The target is a phosphohydrolase from Pseudomonadota.

Target sequence: MPDIEETKEWVGLLHAGQVDKTGAPYITHVMGVYERLCRLFPEAGIDVRLAALLHDTVEDCDISPDDLRARGYSENTIAIVEAVTIDPSDGFTYQQRMENLAATGPLAAVQVKVCDLMDNSDPVRLAKLPPERAQSLAKRYQRALEVMRKRLSRG

Starting binder: GLEEILDVDDIVYDVEEAMKNGEAAESELEHAIRETERIIAKYGDDEKYAKLIEYFREKLEEFKKKLGQ

Predicted starting complex, target first:
Amino acid sequence: MPDIEETKEWVGLLHAGQVDKTGAPYITHVMGVYERLCRLFPEAGIDVRLAALLHDTVEDCDISPDDLRARGYSENTIAIVEAVTIDPSDGFTYQQRMENLAATGPLAAVQVKVCDLMDNSDPVRLAKLPPERAQSLAKRYQRALEVMRKRLSRG
Amino acid sequence: GLEEILDVDDIVYDVEEAMKNGEAAESELEHAIRETERIIAKYGDDEKYAKLIEYFREKLEEFKKKLGQ
């Protein structure tokens, strides 16, 4: 089973050349999500921390859940990644997907998604975008964070 | 791609919330109609997005109906 350092190396390769909405290297977002998870949820086990590093690989990097399994990741890690992955063919809107995750998703997936949303909504990063786009993205992320935080407050 | 579709989803969401509160401005409805028409035209034949496009077609009709009132 890959460890944290092996996974950091691999996701660095998978996201090589990918940039975020501001033109910054995408690996910066991936590491930011991981670091937030470790800081905000220090009780999170190895599977959850690995999932934070892997959280966009299925969505962005032509990686399947079977590819993760073949690499040796646990079914729990894979389940968390799947829970936070957007599949546009399912027909849910973004907010519907966030509400479904908050209502019925694994707690670990909610923890990863909160860290993802916090990194995406970082005011320094959003300030680099045209103001109208920054405002729209901020609203998207804040309404998603509201439902995730409500889930977390119920324990 | 998906990010462009999500940008339109944001617009649709905001207008729907405004409509629920009786607060949808005519200019907001017109903007949502234009953006929804644009995304349907661009992705309407892409099977990956077919269900999301159907959702957008339904919202487009709701917005046009509201604007005509």

All structures and binding outcomes here are predictions, untested by experiment.

## Round 1

E3F and D7R, both in binder helix 1, ranked worse than the starting design. Glu3 had formed salt bridges with the target's Lys21, Arg133 and Arg140, and Asp7 with both arginines. The variant could not be placed reliably, perhaps because a neutral ring and a positive charge suited this basic patch poorly.

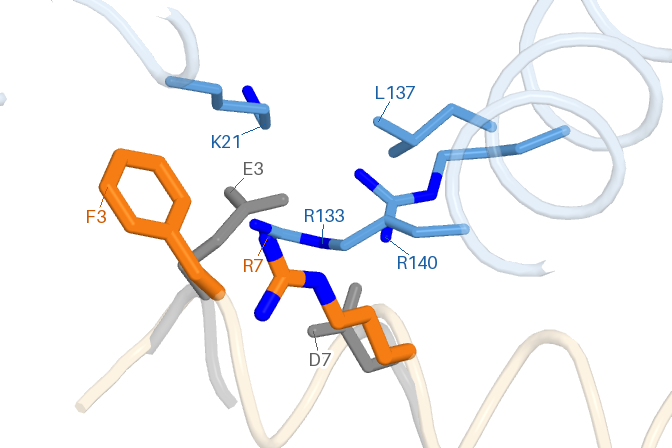
E3F and D7R overlaid on the earlier pose near target Lys21, Arg133 and Arg140, with old side chains gray, new ones orange and target residues blue. Each close-up shows one of several predicted models, with close polar atoms joined by dashes; the description keeps to bonds found in a majority of the models.

## Round 2

With D9N and Y55M, predicted binding was weaker. The binder's Asp9 (helix 1) had hydrogen-bonded to the backbone of target Tyr94, and both it and Tyr55 (helix 3) had rested against target Thr93. No dependable pose emerged. Asparagine is a weaker hydrogen-bond acceptor than aspartate, but either edit could have been responsible.

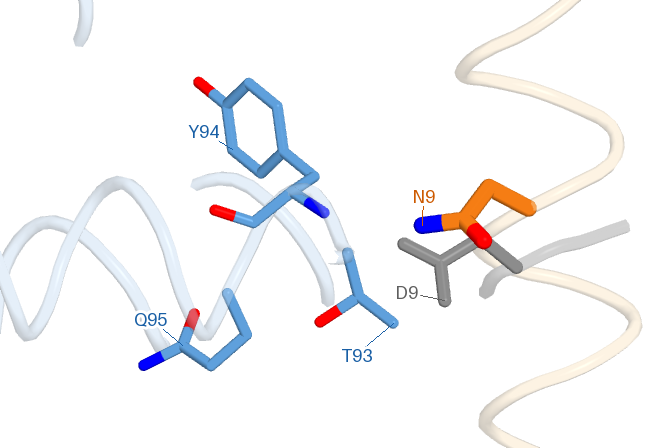
D9N beside target Thr93, Tyr94 and Gln95.

## Round 3

D10A with K51R also ranked worse. The binder's Asp10 (helix 1) had bonded with target Ser136, Arg140 and Arg143, while Lys51 (helix 3) lay against target Gly91. Alanine offers neither charge nor much surface, which may explain the uncertain placement. The starting design remained the current lead.

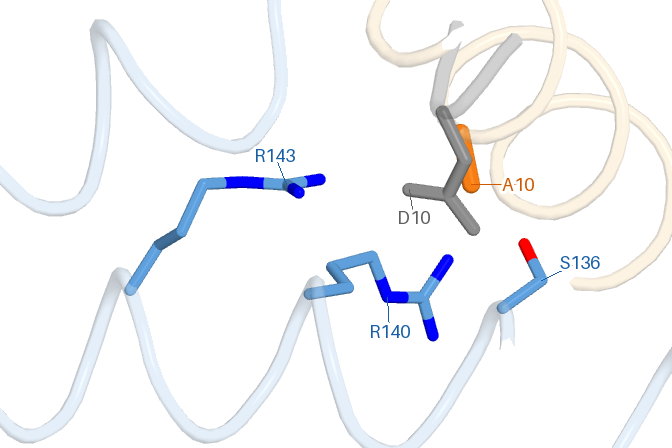
D10A near target Ser136, Arg140 and Arg143.

## Round 4

Y13E and L52W weakened predicted binding. Binder Tyr13 (helix 1) had covered target Gln95 and Arg143, and Leu52 (helix 3) had met the target loop at Pro88 and Gly91. Losing one ring or crowding the loop with another could explain why no convincing complex formed.

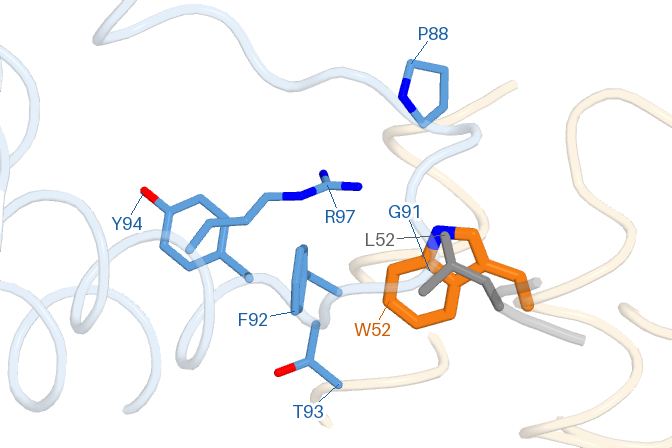
L52W by the target loop around Pro88, Gly91 and Thr93.

## Round 5

D10L and E54A ranked far better and became the current lead. Binder Leu10 traded aspartate's polar bonds for packing against target Ser136, Leu137 and Arg140. Binder Asp9 gained a salt bridge to Arg140, and Leu2 reached target Glu59 and Pro88, while Asp7 and Asp14 lost their bridges to Arg140 and Arg143, respectively.

Nonpolar packing may have offset the lost charges. Position 54 (helix 3) had no lasting target contact either way, though alanine could have steadied the helix.

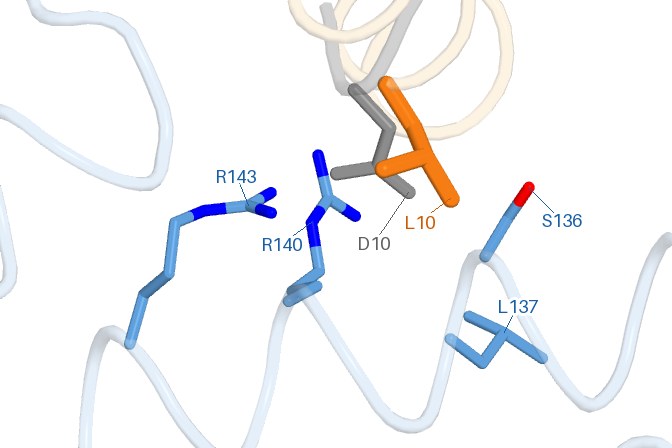
D10L among target Ser136, Leu137, Arg140 and Arg143.

## Round 6

L10D, V12L and K20E, all in helix 1, gave much weaker predicted binding and no trustworthy pose. Binder Leu10 had contacted target Leu137 and its neighbours, whereas Val12 and Lys20 had made no steady contact. The starting design had accommodated Asp10, so that edit alone was an incomplete explanation.

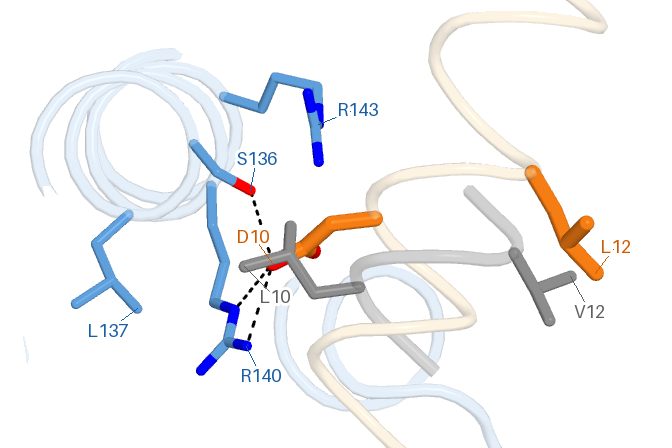
L10D and V12L, with target Ser136, Leu137, Arg140 and Arg143.

## Round 7

The pair D9L and D14N ranked far worse. In helix 1, binder Asp9 had engaged the target's Tyr94 backbone and Arg140, and Asp14 had hydrogen-bonded to target Ser136. Leucine cannot make Asp9's bonds, a possible reason the binder found no clear placement.

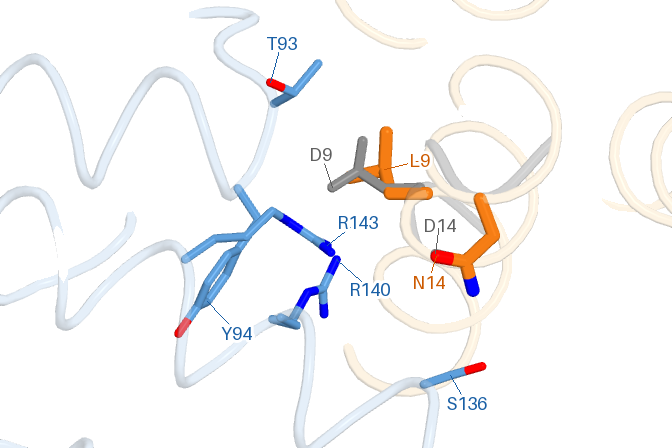
D9L and D14N overlaid on the earlier pose near target Tyr94, Ser136 and Arg140.

## Round 8

Predicted binding fell sharply with L6R and L10N. Binder Leu6 (helix 1) had hydrogen-bonded through its backbone to target Arg140, which Leu10 also touched. The new pose was unreliable. An added arginine may have been repelled by the target's own, while asparagine gave up leucine's nonpolar surface.

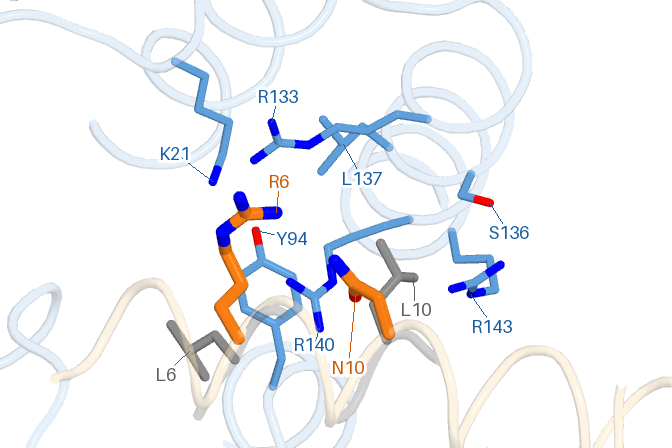
L6R and L10N overlaid on the earlier pose near target Arg133, Leu137 and Arg140.

## Round 9

D9Y and K51T ranked far below the current lead, without a credible complex. Binder Lys51 had leaned on target Gly91, and a bulky ring now replaced the Asp9 carboxylate that had bonded to the target's Tyr94 backbone. That site may need a small, charged acceptor.

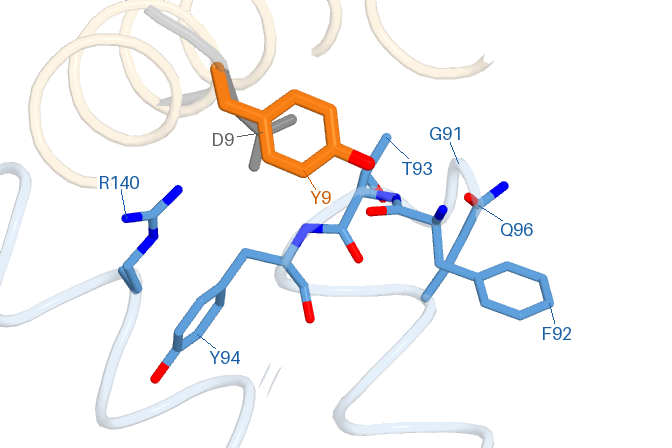
D9Y overlaid on the earlier pose near target Thr93, Tyr94 and Arg140.

## Round 10

L2Q, D9S and L52I made predicted binding much weaker. Binder Leu2 (helix 1) had touched target Glu59, Ile86 and Pro88, and Leu52 had touched Pro88 and Gly91. Placement was again uncertain, as in every variant lacking Asp9, although that residue was never changed alone.

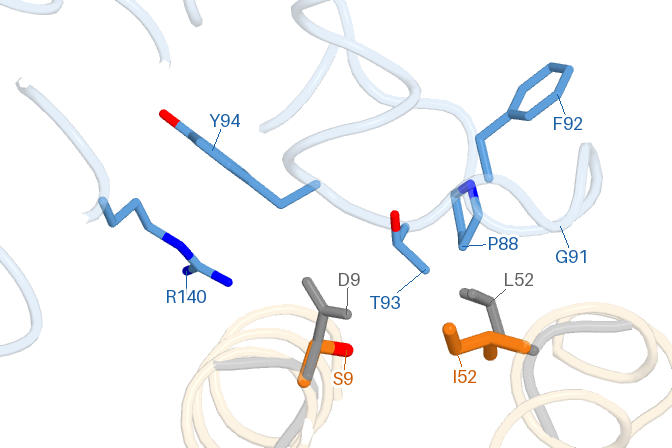
L52I and D9S overlaid on the earlier pose near target Pro88, Gly91 and Tyr94.

## Round 11

L6Q, L10D and F56Y ranked far better, and this variant became the current lead. Binder Gln6 kept the backbone bond to target Arg140 and added contact with target Tyr94. Asp10 gave up touching target Ser136 and Leu137 for salt bridges to Arg140 and Arg143. Binder Asp7 and Asp14 regained their bridges, while Asp9 lost its own. In helix 3, Tyr56 just grazed target Thr93, where phenylalanine had made no steady contact.

L10D had also appeared in round 6, so its value seemed to depend on the accompanying edits.

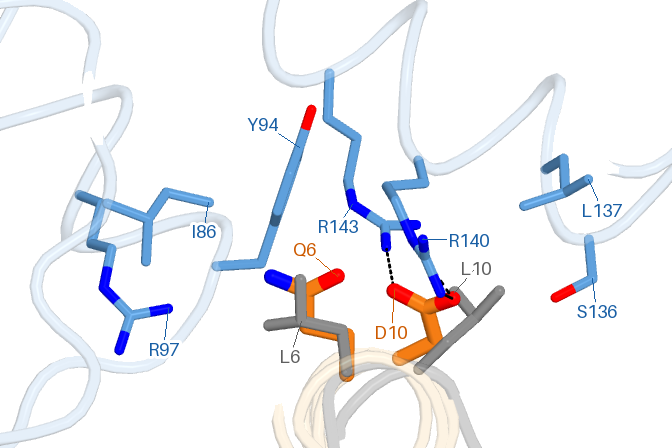
L10D and L6Q near target Tyr94, Arg140 and Arg143.

## Round 12

With E3I and Y56F, the design ranked far worse. Binder Ile3 only brushed target Arg133, where glutamate had paired with both Lys21 and Arg133. Phe56 lost the faint contact with target Thr93, and binder Gln6 and Asp9 both let go of target Tyr94. The missing charge was a plausible cause, but the missing hydroxyl may also have mattered.

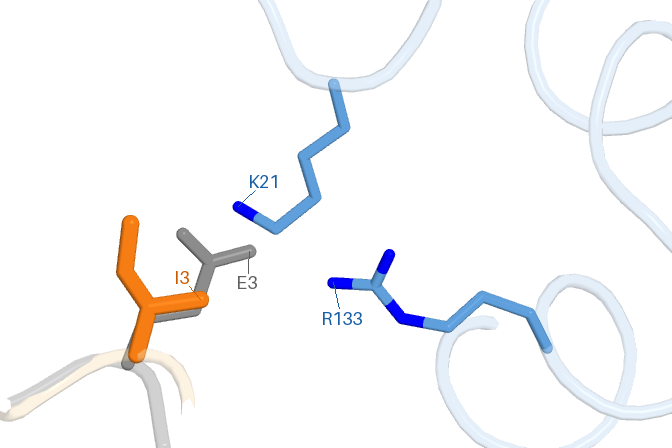
E3I beside target Lys21 and Arg133.

## Round 13

D14E and Y55Q strengthened predicted binding and were carried forward as the current lead. Where binder Tyr55 had rested on target Thr93, glutamine hydrogen-bonded to the target's Gly91 backbone and to Gln96. Binder Glu14 kept the salt bridge to target Arg143 but not the one to Lys139. A flexible amide may suit this polar loop edge, though the two edits were not separated.

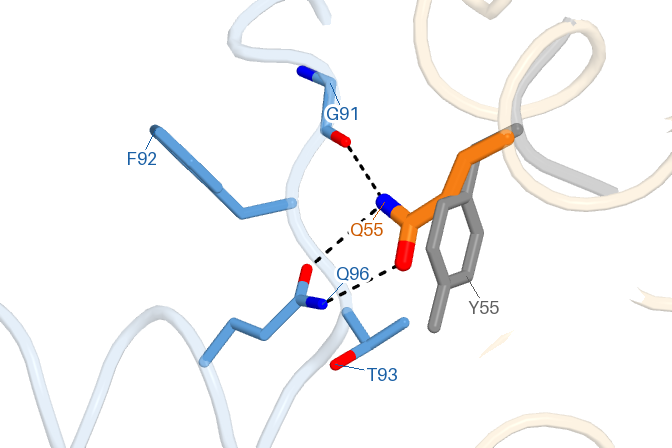
Y55Q near target Gly91, Thr93 and Gln96.

## Round 14

Y13W, K51R and Q55W ranked far worse. Binder Trp13 met target Gln95 and Arg143 as tyrosine had, and Arg51 turned a glancing loop contact into a hydrogen bond with the target's Asp90 backbone. Trp55 lay against target Thr93 without glutamine's bonds to Gly91 and Gln96, which may have outweighed that gain.

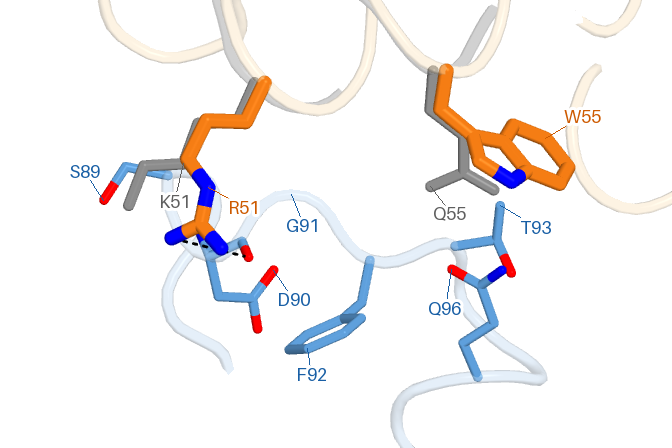
Q55W and K51R near target Asp90, Gly91, Thr93 and Gln96.

## Round 15

Predicted binding was weaker with L52D and Q55N. Binder Asp52 still touched target Gly91 but lost leucine's contact with Thr93. Asn55 held the Gly91 backbone yet missed target Gln96, probably for lack of reach. Binder Asp9 also lost its bond to target Tyr94, and Tyr13 its contact with Gln95.

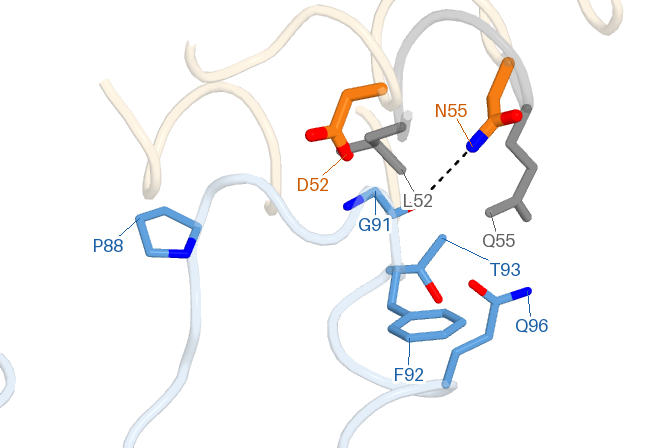
L52D and Q55N near target Gly91, Thr93 and Gln96.

## Round 16

D10E and Q55K ranked far worse. Binder Lys55 kept glutamine's hydrogen-bond partners. Glu10 still paired with target Arg143 but no longer with Arg140, and binder Glu14 lost its bridge to Arg143, though Glu3 gained one to Arg140. The longer acid may have upset this network, but an effect of lysine's charge could not be excluded.

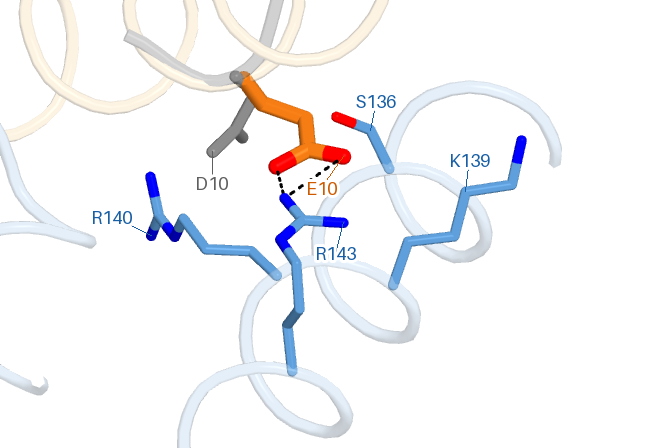
D10E among target Ser136, Lys139, Arg140 and Arg143.

## Round 17

Q6W, Q55Y and Y56T left predicted binding much weaker, with no reliable pose. Binder Gln6 had sat against target Tyr94 and Arg140, Gln55 had bonded to target Gly91 and Gln96, and Tyr56 had skimmed Thr93. Tryptophan may have been too large for its site, while tyrosine had already served at position 55 in earlier leads.

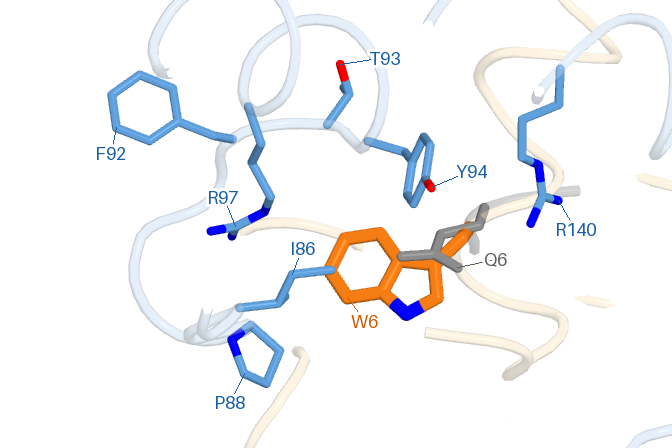
Q6W near target Ile86, Tyr94 and Arg140.

## What the predictions favor

The best design came from round 13 and carried L6Q, D14E, E54A, Y55Q and F56Y. It ranked far better than the start, with a confidently predicted interface.

Final binder: GLEEIQDVDDIVYEVEEAMKNGEAAESELEHAIRETERIIAKYGDDEKYAKLIAQYREKLEEFKKKLGQ

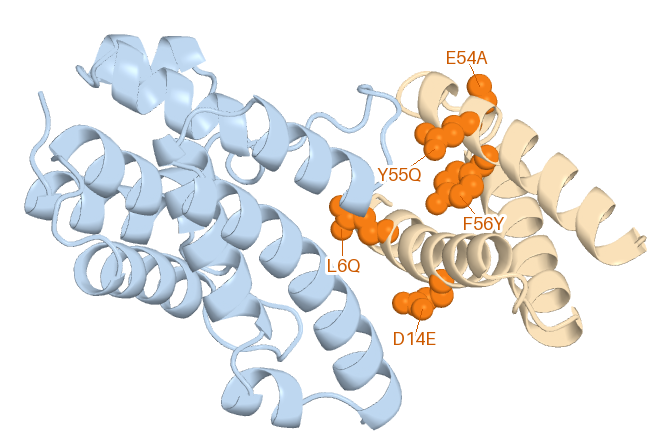
The final complex, with the target pale blue, the binder pale orange and side chains that differ from the start as orange spheres.

The predictions favor an acidic face on binder helix 1: Glu3 for target Lys21, Asp7 for Arg133 and Arg140, Asp10 for Arg140 and Arg143, and Glu14 for Arg143. Leucine also served at position 10 in one background. Binder Asp9 and Gln6 hold target Tyr94, and Tyr13 supplies a ring against Gln95 and Arg143.

Along the target loop, they favor moderate nonpolar side chains, with binder Leu2 against Ile86 and Leu52 against Gly91 and Thr93, while Lys48 rests on Pro88. Position 55 appears to suit a neutral polar side chain long enough to reach both Gly91 and Gln96.

They disfavor replacing Glu3 or Asp9, putting arginine opposite the basic patch, and adding tryptophan at the interface. Every edit came with others, so these preferences remain inferences.